A proline in a loop, flanked by a serine and a leucine, marked one end of the binding site on the target, a ferrous iron transporter FeoA-like domain-containing protein from Bacillota. The binder was an 88-residue minibinder. All structures and binding outcomes were computed by a model, not measured.

Target sequence: MENQNTLNKIKSNNYVEVINLDVNGDMRRRFLDLGIIKGTRIKILYRSPLGDPRAYLIRGAVIAIRDEEAEHIYVQSINKEMN

Starting binder: MGYKIIKAAQLYVDENGDDNLLVFVSVLTPDKYILLMQYNLKTGKIIAKLIKDGKIIKTIVKENKKDLTPEEIESDEFINKILKELLQ

This is the structural model for those sequences.
């Protein structure tokens, strides 16, 4: 599976950096309004008690993103010394 | 009157180095909502967001709540109080 670097595949308590968004239209606009752009750093938090959506720390705010949305956000790992 | 809820709580460190509590609530009745509540333990700031169908429909902010404990913030009593305020 070649999707291991999409946001929805990253384990909790890891930091990542956004490299690309694979969406257009309203979803892209929503991501941009949330500050999700190339270079944005995101901390992966816990899933909803029901499994989806998942919480993410983005620019000081905790945001819920469903996996079907997060799979369009391509990320790369960043250094873990910030744990 | 109360809400039927399921919750999870997580401590995390934010970008300023402050300890925070995330309380993630799935509300099951009377209608399906998500409540995301973040509490900054250093400042006492609480941000509670009510979400319906993936959209934030209301946000409340409470300042200077340093006298509350994480246990109180994640309690069903506190959560129901916040939900009542958000849903009125």
């Amino acid at each position: 599976m070649e999707n291991q670097n999409t946001l929805n595949k990253i384990k909790s308590n890891n930091y990542v950096e956004v490299i690309n968004l694979d969406v257009n239209g309203d979803m892209r606009r929503r991501f941009l309004d949330l500050g999700i752009i190339k270079g944005t750093r995101i901390k992966i938090l816990y899933r909803s008690p029901l499994g989806d959506p998942r919480a993410y720390l983005i620019r000081g705010a905790v945001i819920a993103i469903r996996d079907e949305e997060a799979e369009h956000i391509y990320v790369q790992s960043i250094n873990k010394e910030m744990n | 009157m109360g809400y039927k809820i399921i919750k999870a709580a997580q401590l995390y460190v934010d970008e300023n180095g402050d300890d925070n509590l995330l309380v993630f609530v799935s509300v099951l009745t009377p209608d399906k909502y998500i409540l995301l509540m973040q509490y900054n333990l250093k400042t006492g700031k609480i941000i509670a967001k009510l979400i319906k169908d993936g959209k934030i429909i209301k946000t409340i902010v409470k300042e200077n709540k340093k006298d509350l404990t994480p246990e109180e913030i994640e309690s069903d009593e506190f959560i129901n109080k916040i939900l009542k305020e958000l849903l009125q």

The starting binder met the target mainly through its β-strands. Its Phe24 lay against the target's Pro49 loop and the stretch from Pro53 to Ala55, while its Tyr12, Leu22 and Leu36 covered a nonpolar patch that included target Leu45, Leu57 and Val62. Each round mutated the running best, initially this design, and was compared with it.

## Round 1: position 15

Glu15→Asp shortened a binder loop residue that hydrogen-bonded to the backbone of target Arg59 and Gly60 and rested against Arg59. The variant scored below the starting design and was dropped. It could not be placed confidently on the target, but the shorter side chain may have reached that backbone less easily.

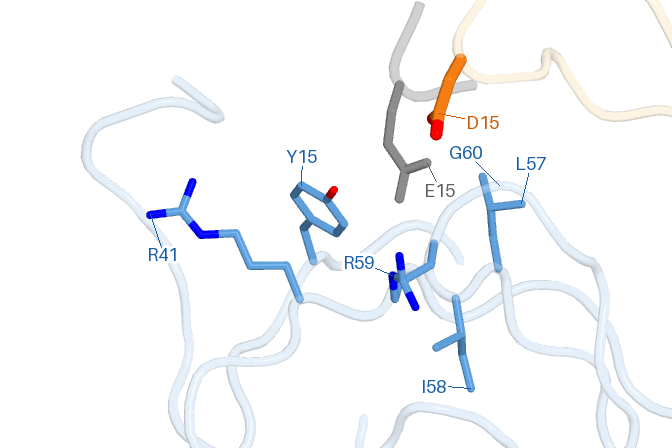
Glu15→Asp near target Leu57, Arg59 and Gly60, with the old side chain in gray, the new one in orange and target residues in blue. Throughout, dashed lines are the polar contacts of just the one model drawn; some don't hold up in repeat predictions, and the text doesn't count them.

## Round 2: position 34

Ile34→Phe altered a residue of the binder's third strand that lay against target Pro53. The mutation was computed to be unfavorable and was not kept. No reliable binding geometry emerged; possibly the space beside the proline suited isoleucine better than a rigid aromatic ring.

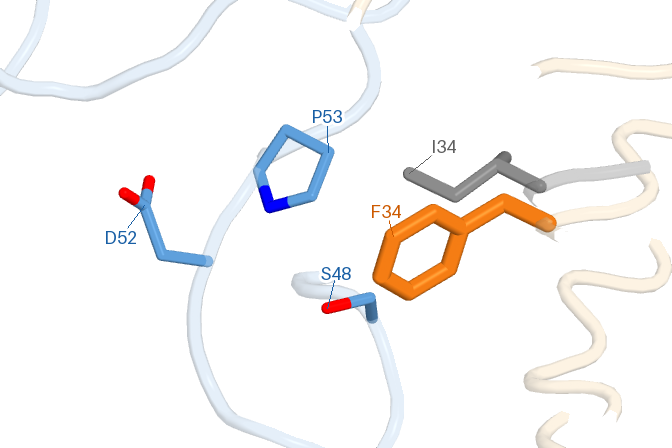
Ile34→Phe beside target Ser48, Asp52 and Pro53.

## Round 3: position 54

Gly54→Ile added a branched side chain to a binder loop position that only grazed target Arg30. The variant was expected to be a weaker binder and was set aside. Its placement was uncertain, so contacts offered no explanation, although loops often depend on backbone angles that glycine adopts more readily than isoleucine.

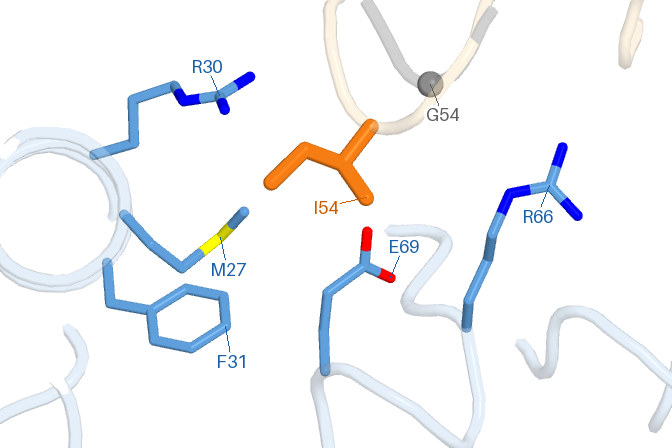
Gly54→Ile near target Met27, Arg30 and Phe31.

## Round 4: positions 9, 36 and 38

Ala9→Ile + Leu36→Ile + Gln38→Leu changed two binder strands. Ala9 had brushed target Tyr46, Leu36 had covered target Val62, Ile63 and Ala64, and Gln38 had touched Val62 and hydrogen-bonded to the target backbone at Gly60 and Val62. The combination scored far below the running best and was discarded. The modelled complex was unreliable. A nonpolar leucine facing polar backbone groups may have contributed, but the three effects could not be separated.

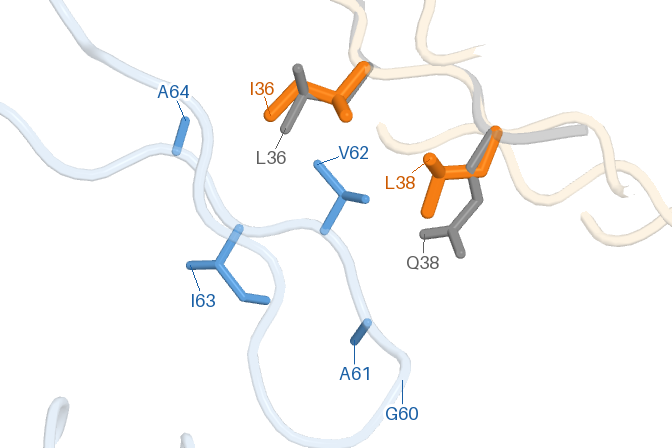
Leu36→Ile + Gln38→Leu, laid onto the earlier design's pose, beside target Gly60 to Ala64.

## Round 5: positions 9, 22 and 28

In Ala9→Asp + Leu22→Phe + Leu28→Val, the best-connected binder residue was Leu22, which sat against target Leu45 and Val62. Ala9 and Leu28 only skimmed target Tyr46 and Leu50, respectively. Together the mutations were predicted to be very harmful, and none was retained. Without a dependable complex, crowding by the new ring and an ill-placed charge both remained conjectures.

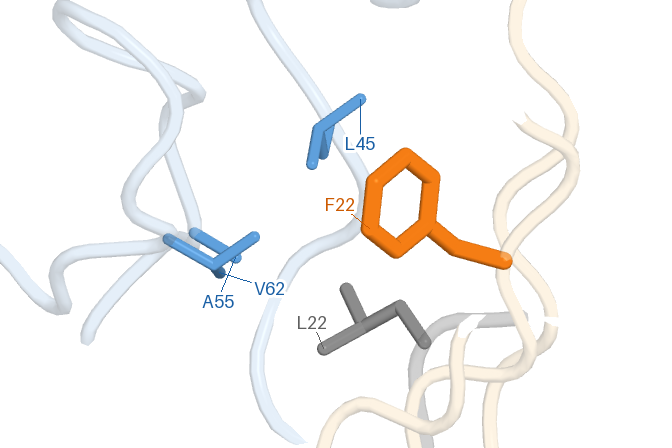
Leu22→Phe, superimposed on the earlier design's pose, with target Leu45, Ala55 and Val62.

## Round 6: position 26

Ser26→Asp replaced a serine on the binder's second strand that hydrogen-bonded to target Ser48 and touched Leu50. This variant scored far above the starting design and became the running best. Asp26 kept both contacts and added a hydrogen bond to the Leu50 backbone, while binder Phe24 gained packing against target Tyr46. A carboxylate can accept hydrogen bonds from a hydroxyl and a backbone amide at once, which probably let it grip the target loop on both sides of Pro49.

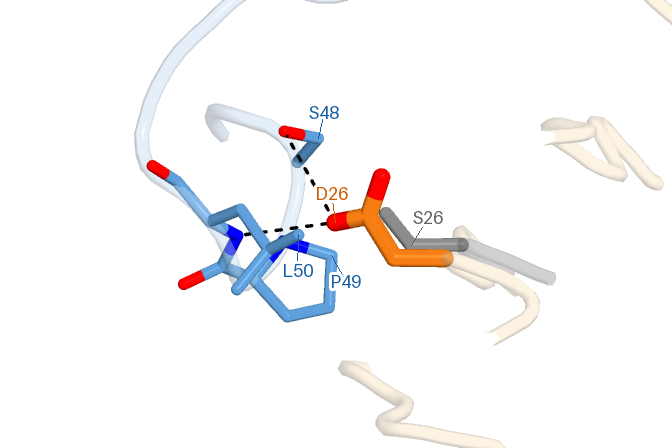
Ser26→Asp at target Ser48, Pro49 and Leu50.

## Round 7: position 26

Asp26→Ala removed the binder carboxylate that bridged target Ser48 and the Leu50 backbone. The result was expected to be a much weaker binder, so Asp26 stayed. Alanine touched target Pro49 and Leu50 but formed neither hydrogen bond, suggesting that the value of this position lay in polar bonding more than in packing.

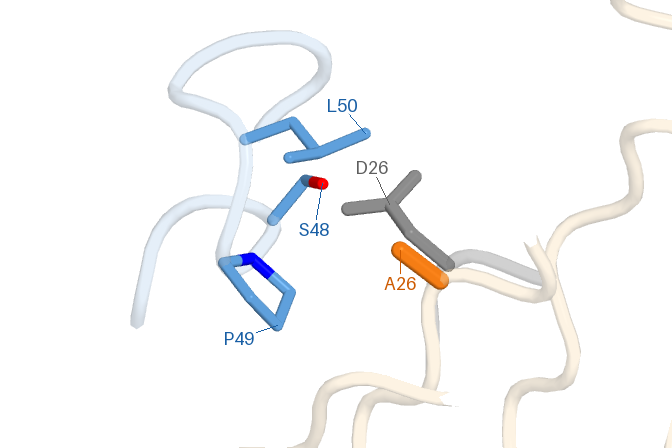
Asp26→Ala at target Ser48, Pro49 and Leu50.

## Round 8: position 38

Gln38→Phe put an aromatic ring where the binder's glutamine had touched target Val62 and bonded to the backbone of Gly60 and Val62. The change was computed to be strongly unfavorable and was rejected. No trustworthy pose was obtained. A bulky, wholly nonpolar side chain may have screened the target's backbone from water without offering it a hydrogen-bond partner.

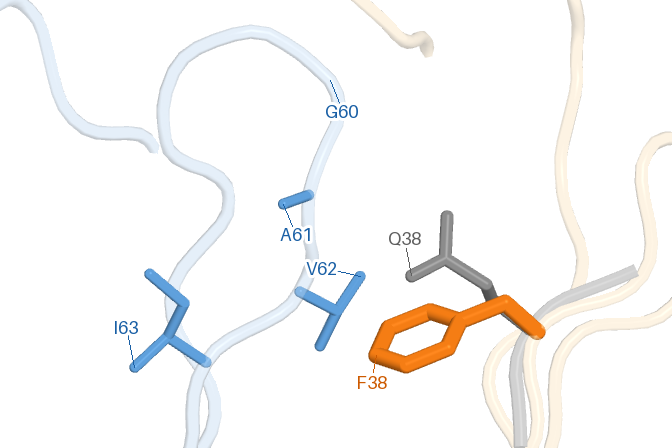
Gln38→Phe, laid onto the earlier design's pose, beside target Gly60 to Ile63.

## Round 9: positions 26, 36 and 65

Asp26→Lys + Leu36→Ile + Lys65→Leu reversed the binder charge facing target Ser48 and Leu50, reshaped the residue on target Val62 and Ile63, and replaced a loop lysine with no lasting target contact. Scoring far below the running best, the variant was abandoned. Its contacts could not be assigned with confidence. Lysine cannot accept hydrogen bonds as aspartate does, making position 26 a likely cause, though it was not isolated here.

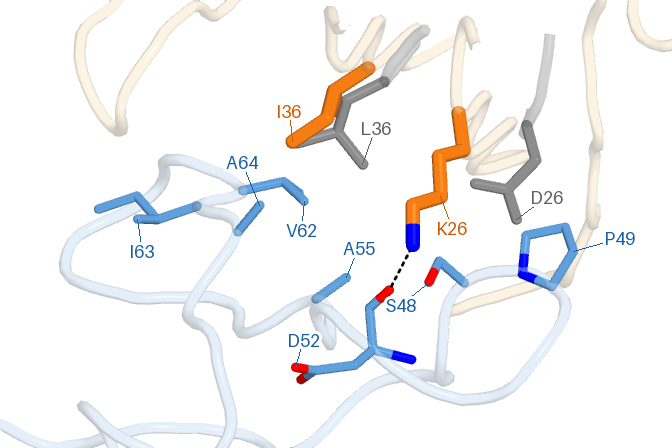
Asp26→Lys + Leu36→Ile with target Ser48, Pro49, Val62 and Ile63.

## Round 10: position 8

Ala8→Asn enlarged a residue on the binder's first strand that scarcely reached target Pro49. The mutation was predicted to be harmless but no help, and Ala8 was kept. Asn8 met target Tyr46 and Pro49 and bonded to the Arg47 backbone, and binder Gln10 and Leu22 made new contacts with Tyr46. However, Gln10 lost its packing against target Leu45 and its hydrogen bonds to target Asn13 and the Tyr46 backbone, so gains and losses may have cancelled.

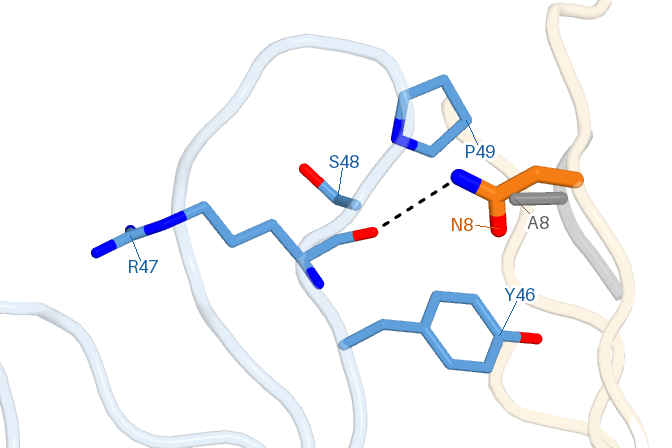
Ala8→Asn beside target Tyr46, Arg47 and Pro49.

## Round 11: position 38

Gln38→Ser shortened the binder side chain that lay on target Val62 and bonded to the Gly60 and Val62 backbone. The variant scored about level with the running best and was not adopted. Serine made no persistent target contact. The glutamine's hydrogen bonds therefore seemed dispensable, perhaps because a small polar residue left that backbone open to water.

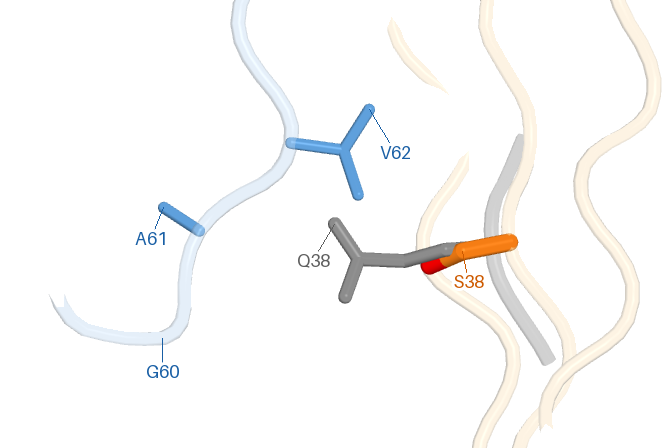
Gln38→Ser beside target Gly60, Ala61 and Val62.

## Round 12: position 13

Val13→Glu introduced a charge at a binder position in light contact with target Tyr15, Lys43 and Leu57. The effect was computed to be roughly neutral, and valine remained. Glu13 hydrogen-bonded to Lys43 through its own backbone, with no salt bridge evident, so the new side chain apparently added little.

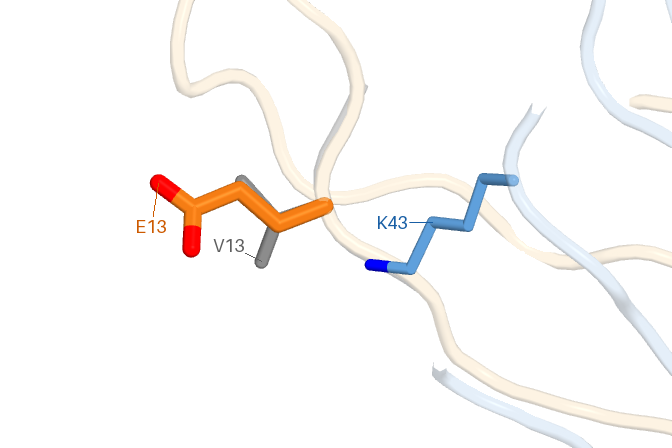
Val13→Glu next to target Lys43.

## Round 13: positions 15, 36 and 61

Glu15→Lys + Leu36→Ile + Val61→Thr came next. In the running best, Glu15 only brushed target Arg41, Leu57, Arg59 and Gly60, Leu36 lay on target Val62 and Ile63, and Val61 had no stable target contact. The set was predicted to be harmful and was not carried forward. Neither Lys15 nor Thr61 engaged the target steadily, Ile36 traded target Ile63 for Ala64, and binder Phe24 lost contact with target Pro49. Repulsion between lysine and the nearby arginines, or the shifted packing, could have been responsible.

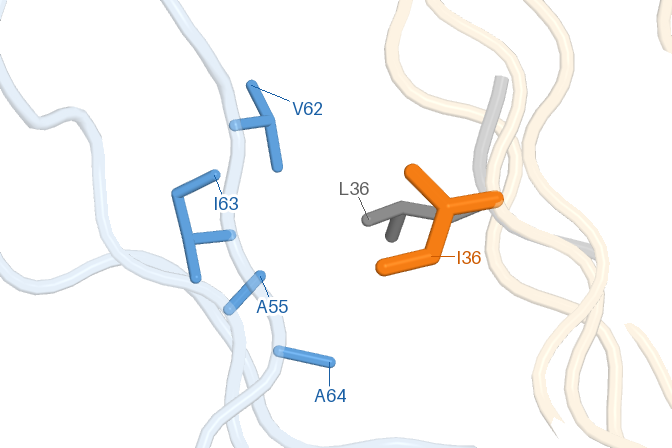
Leu36→Ile with target Ala55, Val62, Ile63 and Ala64.

## Round 14: position 24

Phe24→Tyr added a hydroxyl to the binder ring nestled among target residues Tyr46 to Pro49 and Pro53 to Ala55. A far weaker binder was expected from this change, and phenylalanine was retained. The model found no convincing complex. Most plausibly, this snug site had neither room nor a hydrogen-bond partner for the hydroxyl.

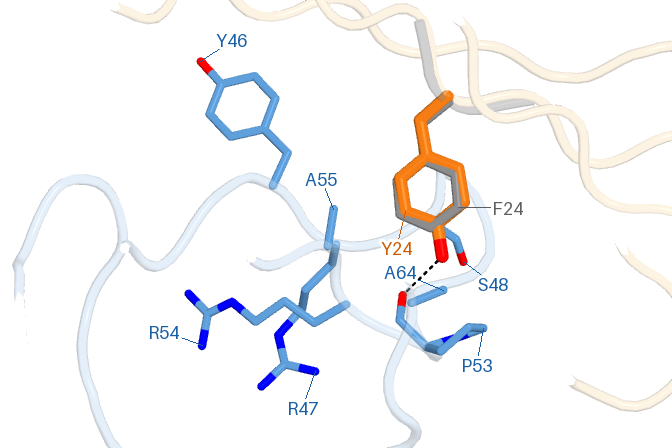
Phe24→Tyr among target Tyr46, Ser48, Pro53, Ala55 and Ala64.

## Round 15: position 14

Asp14→Trp placed a large aromatic group at the end of the binder's first strand, where aspartate had made only glancing contact with target Leu57. It was computed to be highly unfavorable and was dropped. The variant's pose was uncertain, and the slight original contact did not explain so large a loss.

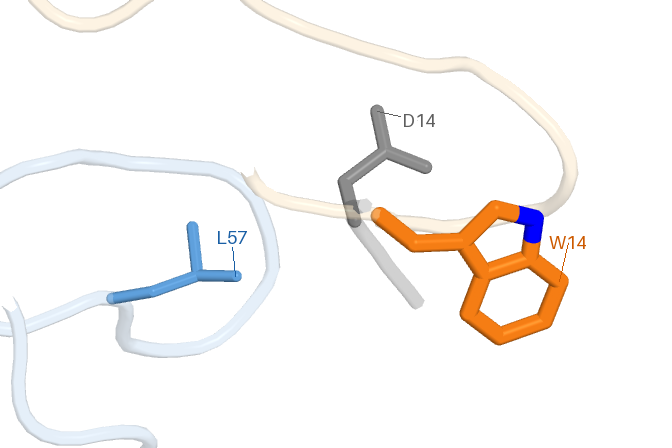
Asp14→Trp, superimposed on the earlier design's pose, near target Leu57.

## Round 16: position 6

Ile6→Lys changed a residue on the binder's first strand that leaned on target Pro49. The mutation was predicted to be helpful and joined Asp26 in the running best. Lysine touched the same proline, so the contacts did not account for the gain. This position may simply have had no need of a bulky, branched hydrophobic group.

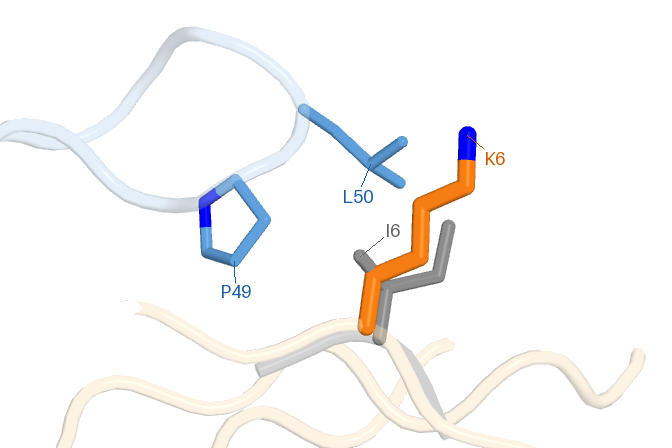
Ile6→Lys beside target Pro49 and Leu50.

## Round 17: position 8

Ala8→Val added two methyl groups to a binder residue lying just within reach of target Tyr46, Arg47 and Pro49. The variant scored above the running best and replaced it. Val8 packed against both Tyr46 and Pro49. Valine probably filled a small nonpolar gap by their rings, and it also suits a β-strand better than alanine or asparagine does.

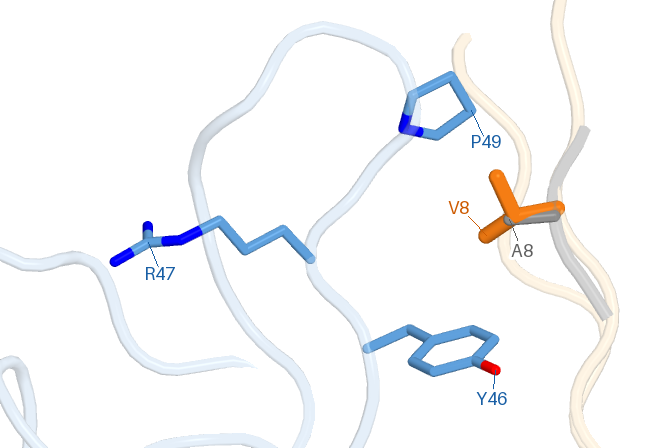
Ala8→Val beside target Tyr46, Arg47 and Pro49.

## Round 18: positions 6, 10 and 38

Lys6→Ala + Gln10→Lys + Gln38→Tyr altered three binder residues at the interface. Lys6 had touched target Pro49, Gln10 had lain on target Leu45 and Tyr46 while bonding to Asn13 and the Tyr46 backbone, and Gln38 had touched target Val62 and bonded to its backbone. The combination was expected to be a stronger binder and became the running best.

Ala6 still met Pro49, and Lys10 rested on Tyr46 and bonded to it through the binder's backbone. Tyr38 preserved both Val62 contacts, presumably bonding through the hydroxyl that phenylalanine lacked. Elsewhere, the backbones of binder Val13 and Leu22 gained hydrogen bonds to target Lys43 and Tyr46, respectively, and binder Glu15 shifted its packing from target Arg59 to Leu57. No single mutation could be credited.

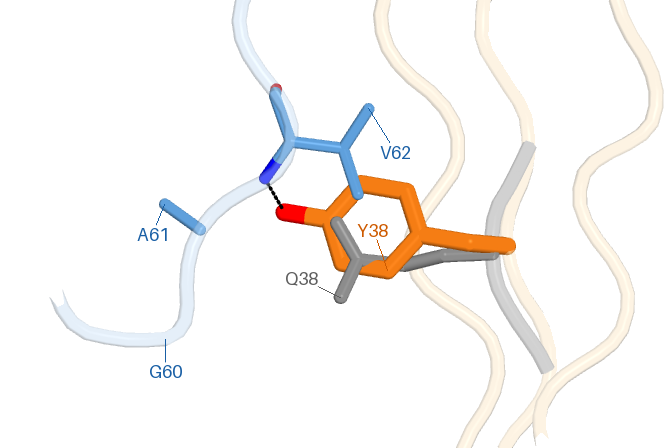
Gln38→Tyr beside target Gly60, Ala61 and Val62.

## The resulting design

The best design overall carried Ile6→Ala + Ala8→Val + Gln10→Lys + Ser26→Asp + Gln38→Tyr. It scored far above the start, and its interface was predicted with confidence.

Final binder: MGYKIAKVAKLYVDENGDDNLLVFVDVLTPDKYILLMYYNLKTGKIIAKLIKDGKIIKTIVKENKKDLTPEEIESDEFINKILKELLQ

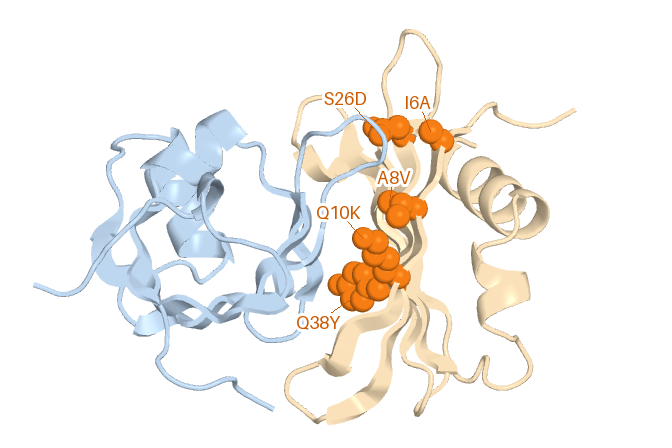
The whole final complex, with the target in pale blue, the binder in pale orange and side chains that differ from the start as orange spheres.

## What the predictions favored

The predictions favored a binder sheet that combined closely fitted nonpolar side chains with a polar grip on the target's Pro49 loop. The clearest preferences were for aspartate at binder position 26, bonding to target Ser48 and the Leu50 backbone, and phenylalanine at position 24, between that loop and target Ala55. Valine at position 8 suited target Tyr46 and Pro49, and isoleucine at position 34 was preferred to phenylalanine against target Pro53.

Binder Tyr12, Leu22 and Leu36 covered the nonpolar patch around target Val62, although none was mutated alone. Position 38 accommodated glutamine, serine or, alongside other mutations, tyrosine, which suggested that a polar group mattered more there than size. Glutamate was the preferred residue among those tried at position 15, near target Gly60, whereas positions 6 and 13 were more permissive.

The single changes most strongly disfavored were removing the binder's carboxylate at position 26, adding a hydroxyl at 24, and placing phenylalanine at 38 or tryptophan at 14. That tryptophan and the isoleucine at 54 indicated that added bulk could weaken predicted binding even where the original residue hardly met the target.